User: The target is a DUF1788 domain-containing protein from Empedobacter.

Target sequence: MIDELQIKQDFDTIFKITSSEGFLKMEALNGEIPFWIAPYEVKLHNEYEKQIENLRKKLKTNSIQALVIDLFQLASEIIFEDFTVEQIEKLEKRKSKEQFKRALQATLNIHDIFIPKIKECLESNDYNLLILKNVGSLYPFMRSHTILNNLQSAIKTKPVLIFYPGAYTGQSLNLFGELIDDNYYRANNILKHKKFIHE

Starting nanobody, numbered sequentially along the chain: EVQLVESGGGLVQAGGSLRLSCAASGSISSSYEMGWYRQAPGKQRVVVASIFNSGSTHYSNSVKGRFTISRDNAKNTVYLQMNSLKPEDTAVYYCWLLGFYFRFYWGQGTQVTVSS

Structure prediction before any mutation:
Amino acid sequence: MIDELQIKQDFDTIFKITSSEGFLKMEALNGEIPFWIAPYEVKLHNEYEKQIENLRKKLKTNSIQALVIDLFQLASEIIFEDFTVEQIEKLEKRKSKEQFKRALQATLNIHDIFIPKIKECLESNDYNLLILKNVGSLYPFMRSHTILNNLQSAIKTKPVLIFYPGAYTGQSLNLFGELIDDNYYRANNILKHKKFIHE
Amino acid sequence: EVQLVESGGGLVQAGGSLRLSCAASGSISSSYEMGWYRQAPGKQRVVVASIFNSGSTHYSNSVKGRFTISRDNAKNTVYLQMNSLKPEDTAVYYCWLLGFYFRFYWGQGTQVTVSS
Repeated sequence: MIDELQIKQDFDTIFKITSSEGFLKMEALNGEIPFWIAPYEVKLHNEYEKQIENLRKKLKTNSIQALVIDLFQLASEIIFEDFTVEQIEKLEKRKSKEQFKRALQATLNIHDIFIPKIKECLESNDYNLLILKNVGSLYPFMRSHTILNNLQSAIKTKPVLIFYPGAYTGQSLNLFGELIDDNYYRANNILKHKKFIHE
Repeated sequence: EVQLVESGGGLVQAGGSLRLSCAASGSISSSYEMGWYRQAPGKQRVVVASIFNSGSTHYSNSVKGRFTISRDNAKNTVYLQMNSLKPEDTAVYYCWLLGFYFRFYWGQGTQVTVSS
């Protein structure tokens, strides 16, 4: 209802920004990596999934190819390559939450498996804009900052829009507190950045 | 708490069809992945099929072409259409759900028996 109207308005704004020449050519970034963030509450995830796909289609209609990478789906695929359902159940039941977390982190192997798979996707596709979905959804198994830092050299040539789902409570911000404060998210929030909201 | 409730199991003759459903009850706003696994008597549990909220699917080789997984995101419900059933498909079928923070939820199971 009210949330759906606000989400639609926000996506109209995102489309205007991401379809603009200045955004696509990364003007006024002075060599900085252009990571733009669209954070949202987890309860809105189903509507955001619809609107992200709608955004991709609208961009395509305007001859702008958005490459969409779903980080949660990638992580799930890696885990199920290494574990049967029985193995996951046994691990979850026999181990503490921390031990279970560490086992999944080891399987995901950010430097030798997870990041290289993302890089392969980037190298095998032509695109004008990279969209990363579900970045915050991997906490505590992977920290968002670690993923973005490891991708930094591979993604300097195209703008990046990050859809960052959070939890329903303020405690979810604490769980995502892998960034020391919220200044990173506020400074790079695509809907609130001074570059886009002037006048 | 989230509870998964399977339905649609039963007895069916070889070559027949069944449609399983699994609904997530309780308070859940979304799920990233839902799927089905099965366990035949004396056998290990094996993944049958899974589907992401994006619609992307995975199937085991033993069911490709015969089974179709689908989901209704608004209802947090996953379906498994099972066609051309064989006696070796006889098992307890369980659904599972993978939510935010890699939280797994496991169903209680529904029996599928395929007579020759």

All structures here are computed, and every effect on binding is an estimate drawn from them, with no experimental test behind it.

The first step is F52→G in the binder's CDR2. What happens?

Reply: The predicted effect of F52→G is positive. The phenylalanine rests against target Q73 and S76, whereas glycine makes no lasting contact. CDR1 also rearranges: binder Y32 leaves target N134 and S137, meets Q73 and hydrogen-bonds to D70, while binder S29 reaches target V42 and binder S30 loses target H45. Removing a bulky ring from this polar patch may let the neighboring loop settle more comfortably. This design becomes the running best.

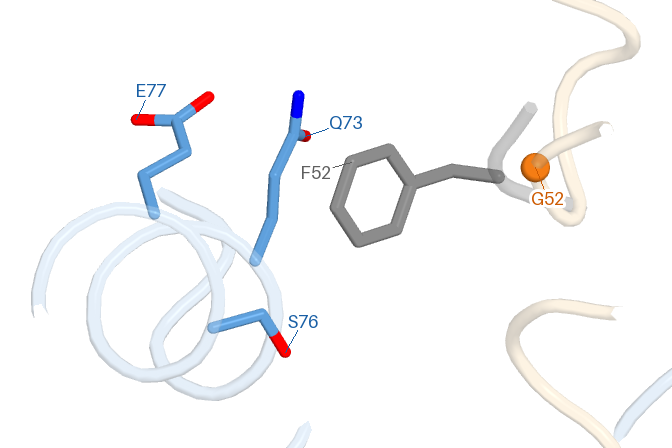
F52→G near target Q73, S76 and E77, with the old side chain in gray, the new one in orange and target residues in blue. In every panel, a dashed line is a polar contact in that particular model; a bond that most other predictions lack is treated as absent in the text.

User: What about S29→L/Y32→F/F102→L on top of that?

Reply: Together they are computed to be favorable. In CDR1, L29 keeps the serine's contact with target V42 and adds H45. F32 lacks the tyrosine's hydroxyl, loses its hydrogen bonds to target D70 and the Q73 backbone, and only grazes F72. Nearby, binder S30 and S31 gain hydrogen bonds to target N46 and H45, respectively.

In CDR3, L102 stays in the hydrophobic pocket formed by target F72, I79, L138 and F141, giving up the phenylalanine's contacts with A75 and S76. Leucine's nonpolar chain matches that lining, but no single mutation can take the credit. All three carry forward.

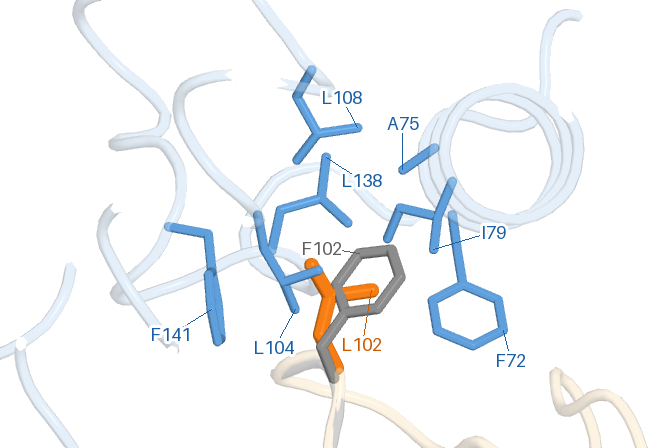
F102→L among target F72, A75, I79, L104, L108, L138 and F141.

User: How does Y101→L in CDR3 fare?

Reply: Its predicted effect is strongly negative. Binder Y101 lies against target loop residues S137 and Y139, and its backbone hydrogen-bonds to that of S137. With leucine, the nanobody can no longer be placed reliably, so there are no new contacts to read. A branched side chain may fit poorly where the flat ring lies. The running best keeps Y101.

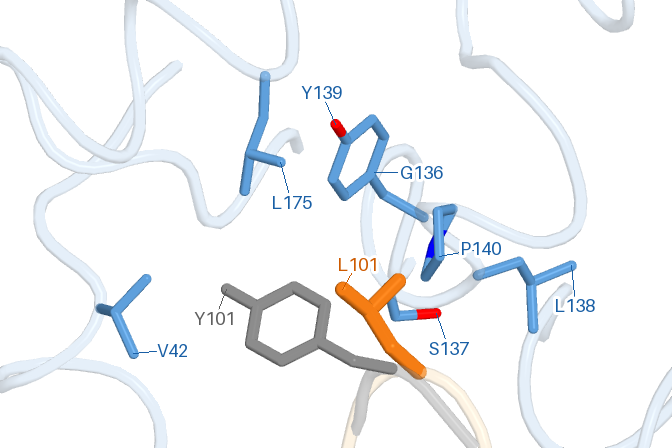
Y101→L laid onto the earlier design's pose, near target S137, L138, Y139 and P140.

User: And L102→Y, next door?

Reply: L102→Y is computed to be highly unfavorable. The leucine sits among target F72, I79, L138 and F141, while the tyrosine variant has no dependable binding pose. Phenylalanine occupies this pocket in the starting design, so a ring as such can fit. The likelier problem is the hydroxyl, which adds length and brings a polar group into greasy surroundings. L102 stays.

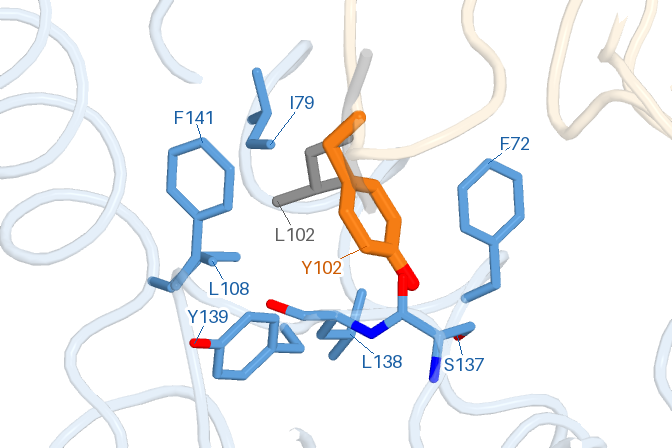
L102→Y laid onto the earlier design's pose, with target F72, I79, L108, L138 and F141.

User: What does F104→W do at the far end of CDR3?

Reply: It has a large negative predicted effect. Binder F104 nestles against F80, I88 and F100 on the target's helices. With tryptophan, the predictions fail to settle on a complex. Both side chains are aromatic, so I infer that the larger double ring is too much for the space. The mutation is dropped.

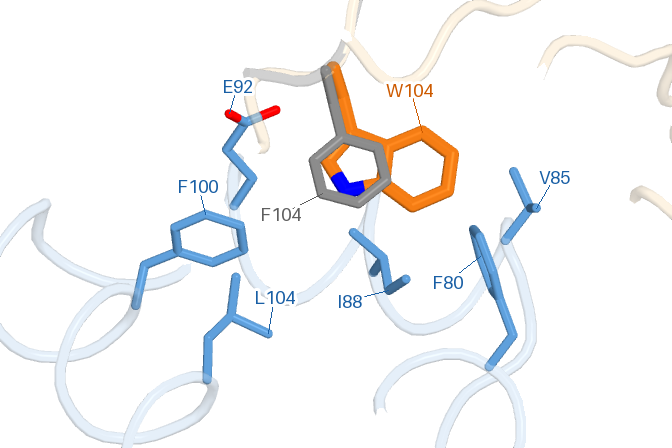
F104→W laid onto the earlier design's pose, beside target F80, V85, I88, F100 and L104.

User: Back in CDR2, what comes of N53→D?

Reply: This step is computed to be very unfavorable. In the running best, binder N53 hydrogen-bonds to target D70, and the aspartate variant yields no trustworthy pose. Aspartate has nearly the same shape as asparagine, but it cannot donate that bond and would put one negative charge beside another, which plausibly explains the result. N53 is retained.

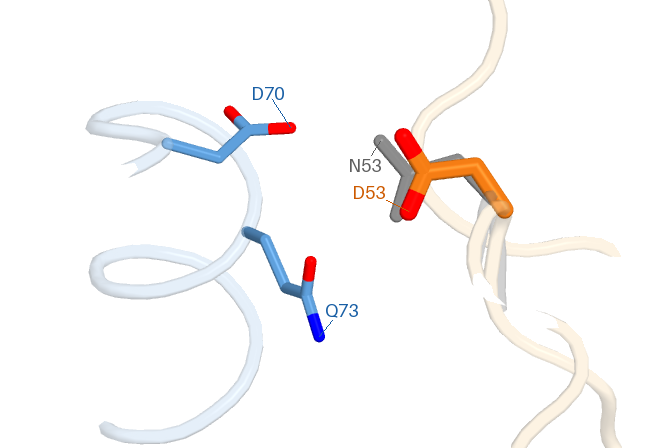
N53→D laid onto the earlier design's pose, near target D70 and Q73.

User: How about S31→L in CDR1?

Reply: The predicted effect is negative by a wide margin. Binder S31 touches target H45 and hydrogen-bonds to both H45 and E49. Leucine cannot make those side-chain bonds and finds no consistent contact of its own. The bond from binder S30 to target N46 disappears too. A small polar residue seems better suited to this polar face of the helix, and the serine remains.

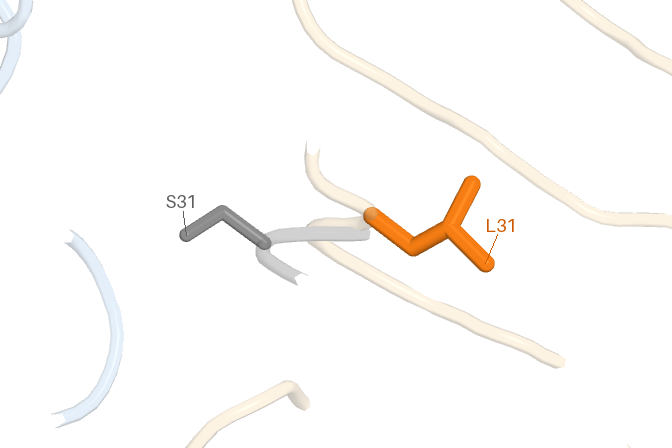
S31→L with the old binder laid onto the new pose, where no target residue is close enough to be drawn.

User: And S31→I at the same position?

Reply: S31→I is computed to be unfavorable, though less so than leucine. Isoleucine likewise gives up the bonds to target H45 and E49 without a stable replacement. Binder L29 also loses target H45, and the hydrogen bonds from binder S30 and N53 to target N46 and D70 go. The contacts don't explain why the penalty is smaller. The running best is unchanged.

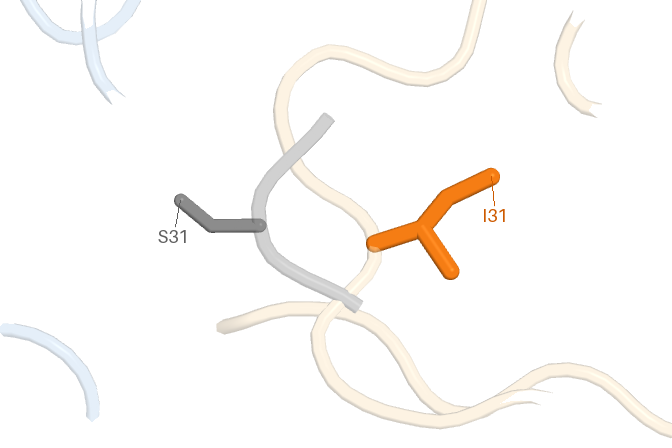
S31→I with the old binder laid onto the new pose, with no target residue near enough to be drawn.

User: What happens with S30→I, one residue earlier?

Reply: Here the predicted effect is positive. Binder S30 hydrogen-bonds to target N46, whereas isoleucine lies against V42 and H45. Binder L29 and S31 lose their hold on H45, including the serine's hydrogen bond, so that bond is evidently dispensable in the model. Covering the valine and the histidine ring with a nonpolar side chain appears to outweigh the losses. I30 joins the running best.

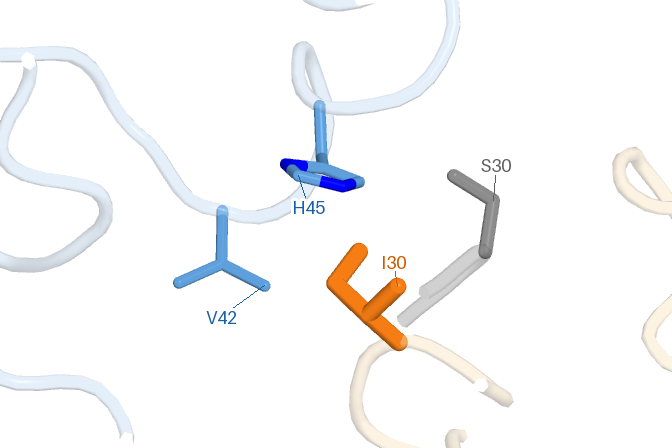
S30→I with the old binder laid onto the new pose, beside target V42 and H45.

User: What is the outcome of G99→D in CDR3?

Reply: It is computed to be strongly unfavorable. Binder G99 only brushes target F72, and with aspartate no reliable complex emerges. So faint a contact explains little. Glycine may permit a backbone shape that the loop needs, or a charge may be poorly tolerated among the hydrophobic neighbors. G99 is kept.

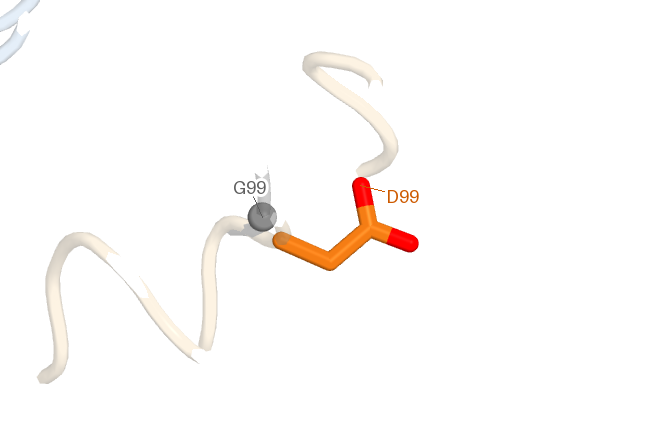
G99→D, with no target residue close enough to be drawn.

User: Returning to CDR1, what does I30→N do?

Reply: The predicted effect of I30→N is negative. Asparagine still touches target H45, but exchanges the isoleucine's nonpolar contact with V42 for a hydrogen bond to that residue's backbone. Elsewhere, binder Y37 gains target V85 and binder L98 loses target F80. Both serine and asparagine make hydrogen bonds here and both trail isoleucine, suggesting that hydrophobic contact matters more at this position. I30 stays.

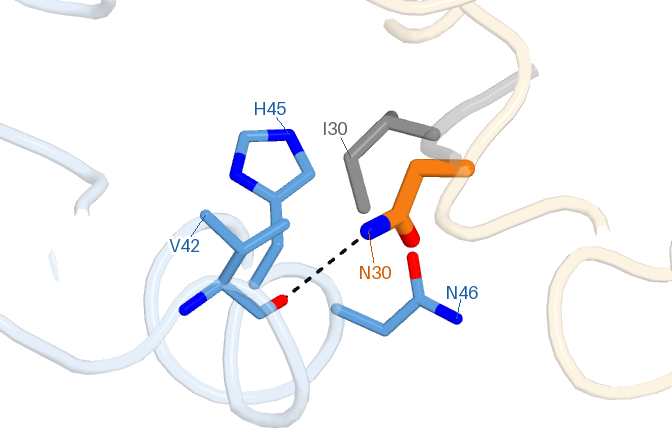
I30→N next to target V42, H45 and N46.

User: How does Y101→W compare with the running best?

Reply: It is computed to be unfavorable. Tryptophan preserves the backbone hydrogen bond to target S137 and the contacts with S137 and Y139, and it also reaches F176. Binder Y37 picks up target V85 as well. These contacts don't account for the decline, although the larger ring might sit less comfortably along the target loop. Tyrosine is retained.

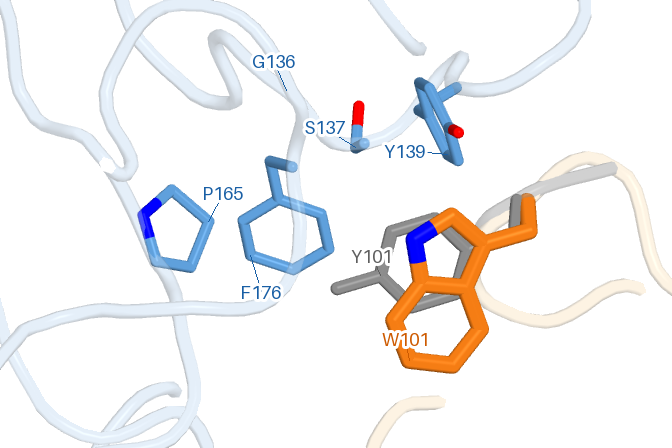
Y101→W with target G136, S137, Y139, P165 and F176.

User: What about Y101→L again, now with I30 present?

Reply: Once more the predicted effect is strongly negative. Tyrosine supplies the same backbone bond and contacts at target S137 and Y139, and the leucine variant again cannot be positioned with any certainty. The change in CDR1 does not make leucine acceptable here, so Y101 remains.

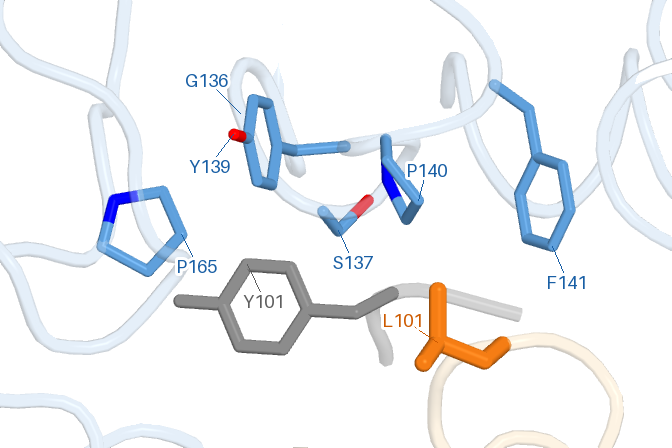
Y101→L near target G136, S137, Y139, P140, F141 and P165.

User: What does L98→I in CDR3 give?

Reply: L98→I is computed to be unfavorable. Both isomers touch target F72 and F80. With isoleucine, binder F32 gains target H45 and S137, binder E33 hydrogen-bonds to target S76, and binder R45 is no longer close to the like charge of target K93. Those changes look helpful, so they leave the result unexplained. Branching nearer the backbone may strain the loop or alter its fit against the rings. The running best keeps L98.

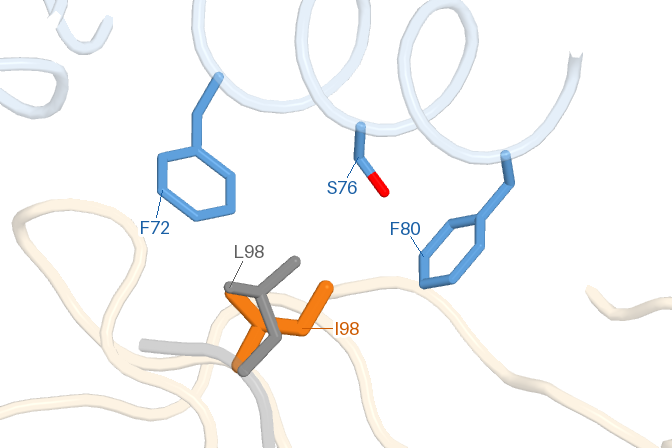
L98→I beside target F72, S76 and F80.

User: And F100→A/Y101→G/L102→F together in CDR3?

Reply: Their combined predicted effect is negative. Binder F100 spans target H45, F72, N134, S137 and P165, while alanine only skims F72 and S137. G101 keeps the backbone bond to target S137 but loses the ring's contacts with S137 and Y139. In the pocket, F102 retains target F72, I79 and F141, adds A75, S76 and L104, and loses L138.

Stripping away two rings may cost more than the fuller pocket returns, but the effects cannot be separated. A pose survives with glycine at 101, which hints that leucine's trouble there goes beyond the missing ring. None of these mutations is kept.

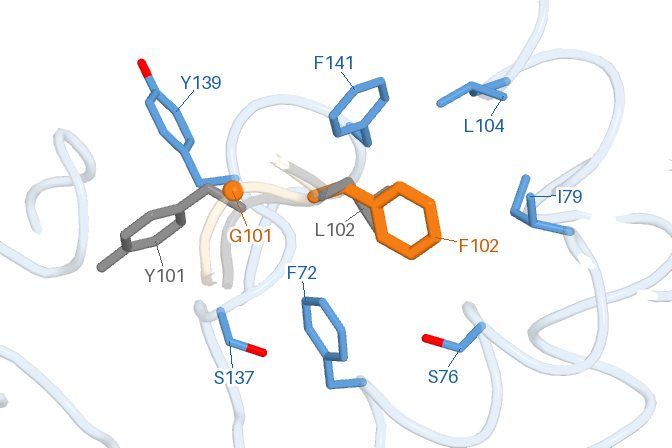
L102→F and Y101→G with target F72, S76, I79, L104, S137, Y139 and F141.

User: Which design is best overall, and what does this target want from a binder?

Reply: The best carries S29→L/S30→I/Y32→F/F52→G/F102→L. It is computed to be far more favorable than the start, with moderate confidence in its modeled interface.

Final sequence: EVQLVESGGGLVQAGGSLRLSCAASGSILISFEMGWYRQAPGKQRVVVASIGNSGSTHYSNSVKGRFTISRDNAKNTVYLQMNSLKPEDTAVYYCWLLGFYLRFYWGQGTQVTVSS

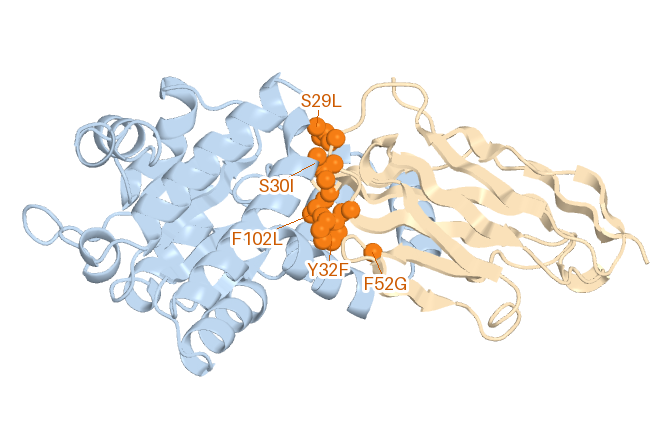
The whole final complex, with the target in pale blue, the binder in pale orange and the side chains that differ from the start as orange spheres.

The predictions favor a hydrophobic CDR3 with closely matched shapes. Binder L98 meets target F72 and F80, binder L102 occupies the pocket of target F72, I79, L138 and F141, and binder F104 fits against target F80, I88 and F100. Binder Y101 pairs its backbone with target S137 and lays its ring against Y139. The binder's F100 and W96 make further aromatic contacts, though neither is tested alone.

In CDR1, the predictions favor nonpolar cover for target V42 and H45, especially from I30, with a small polar serine at 31. Binder F32 ends up against target F72, Q73 and S76. In CDR2, they prefer glycine to phenylalanine at 52 and a neutral asparagine at 53. The framework contributes too, though it is never varied: binder Y37 and R45 form a hydrogen bond and a salt bridge with target E89, and binder W106 lies against target V85 and I88 and hydrogen-bonds to E92.

On this computed evidence, the things to avoid in the binder are aspartate at 53 or 99, a polar residue at 30, a bulky aliphatic one at 31, isoleucine at 98, leucine at 101, tyrosine at 102, and enlarging the rings at 101 or 104 to tryptophan.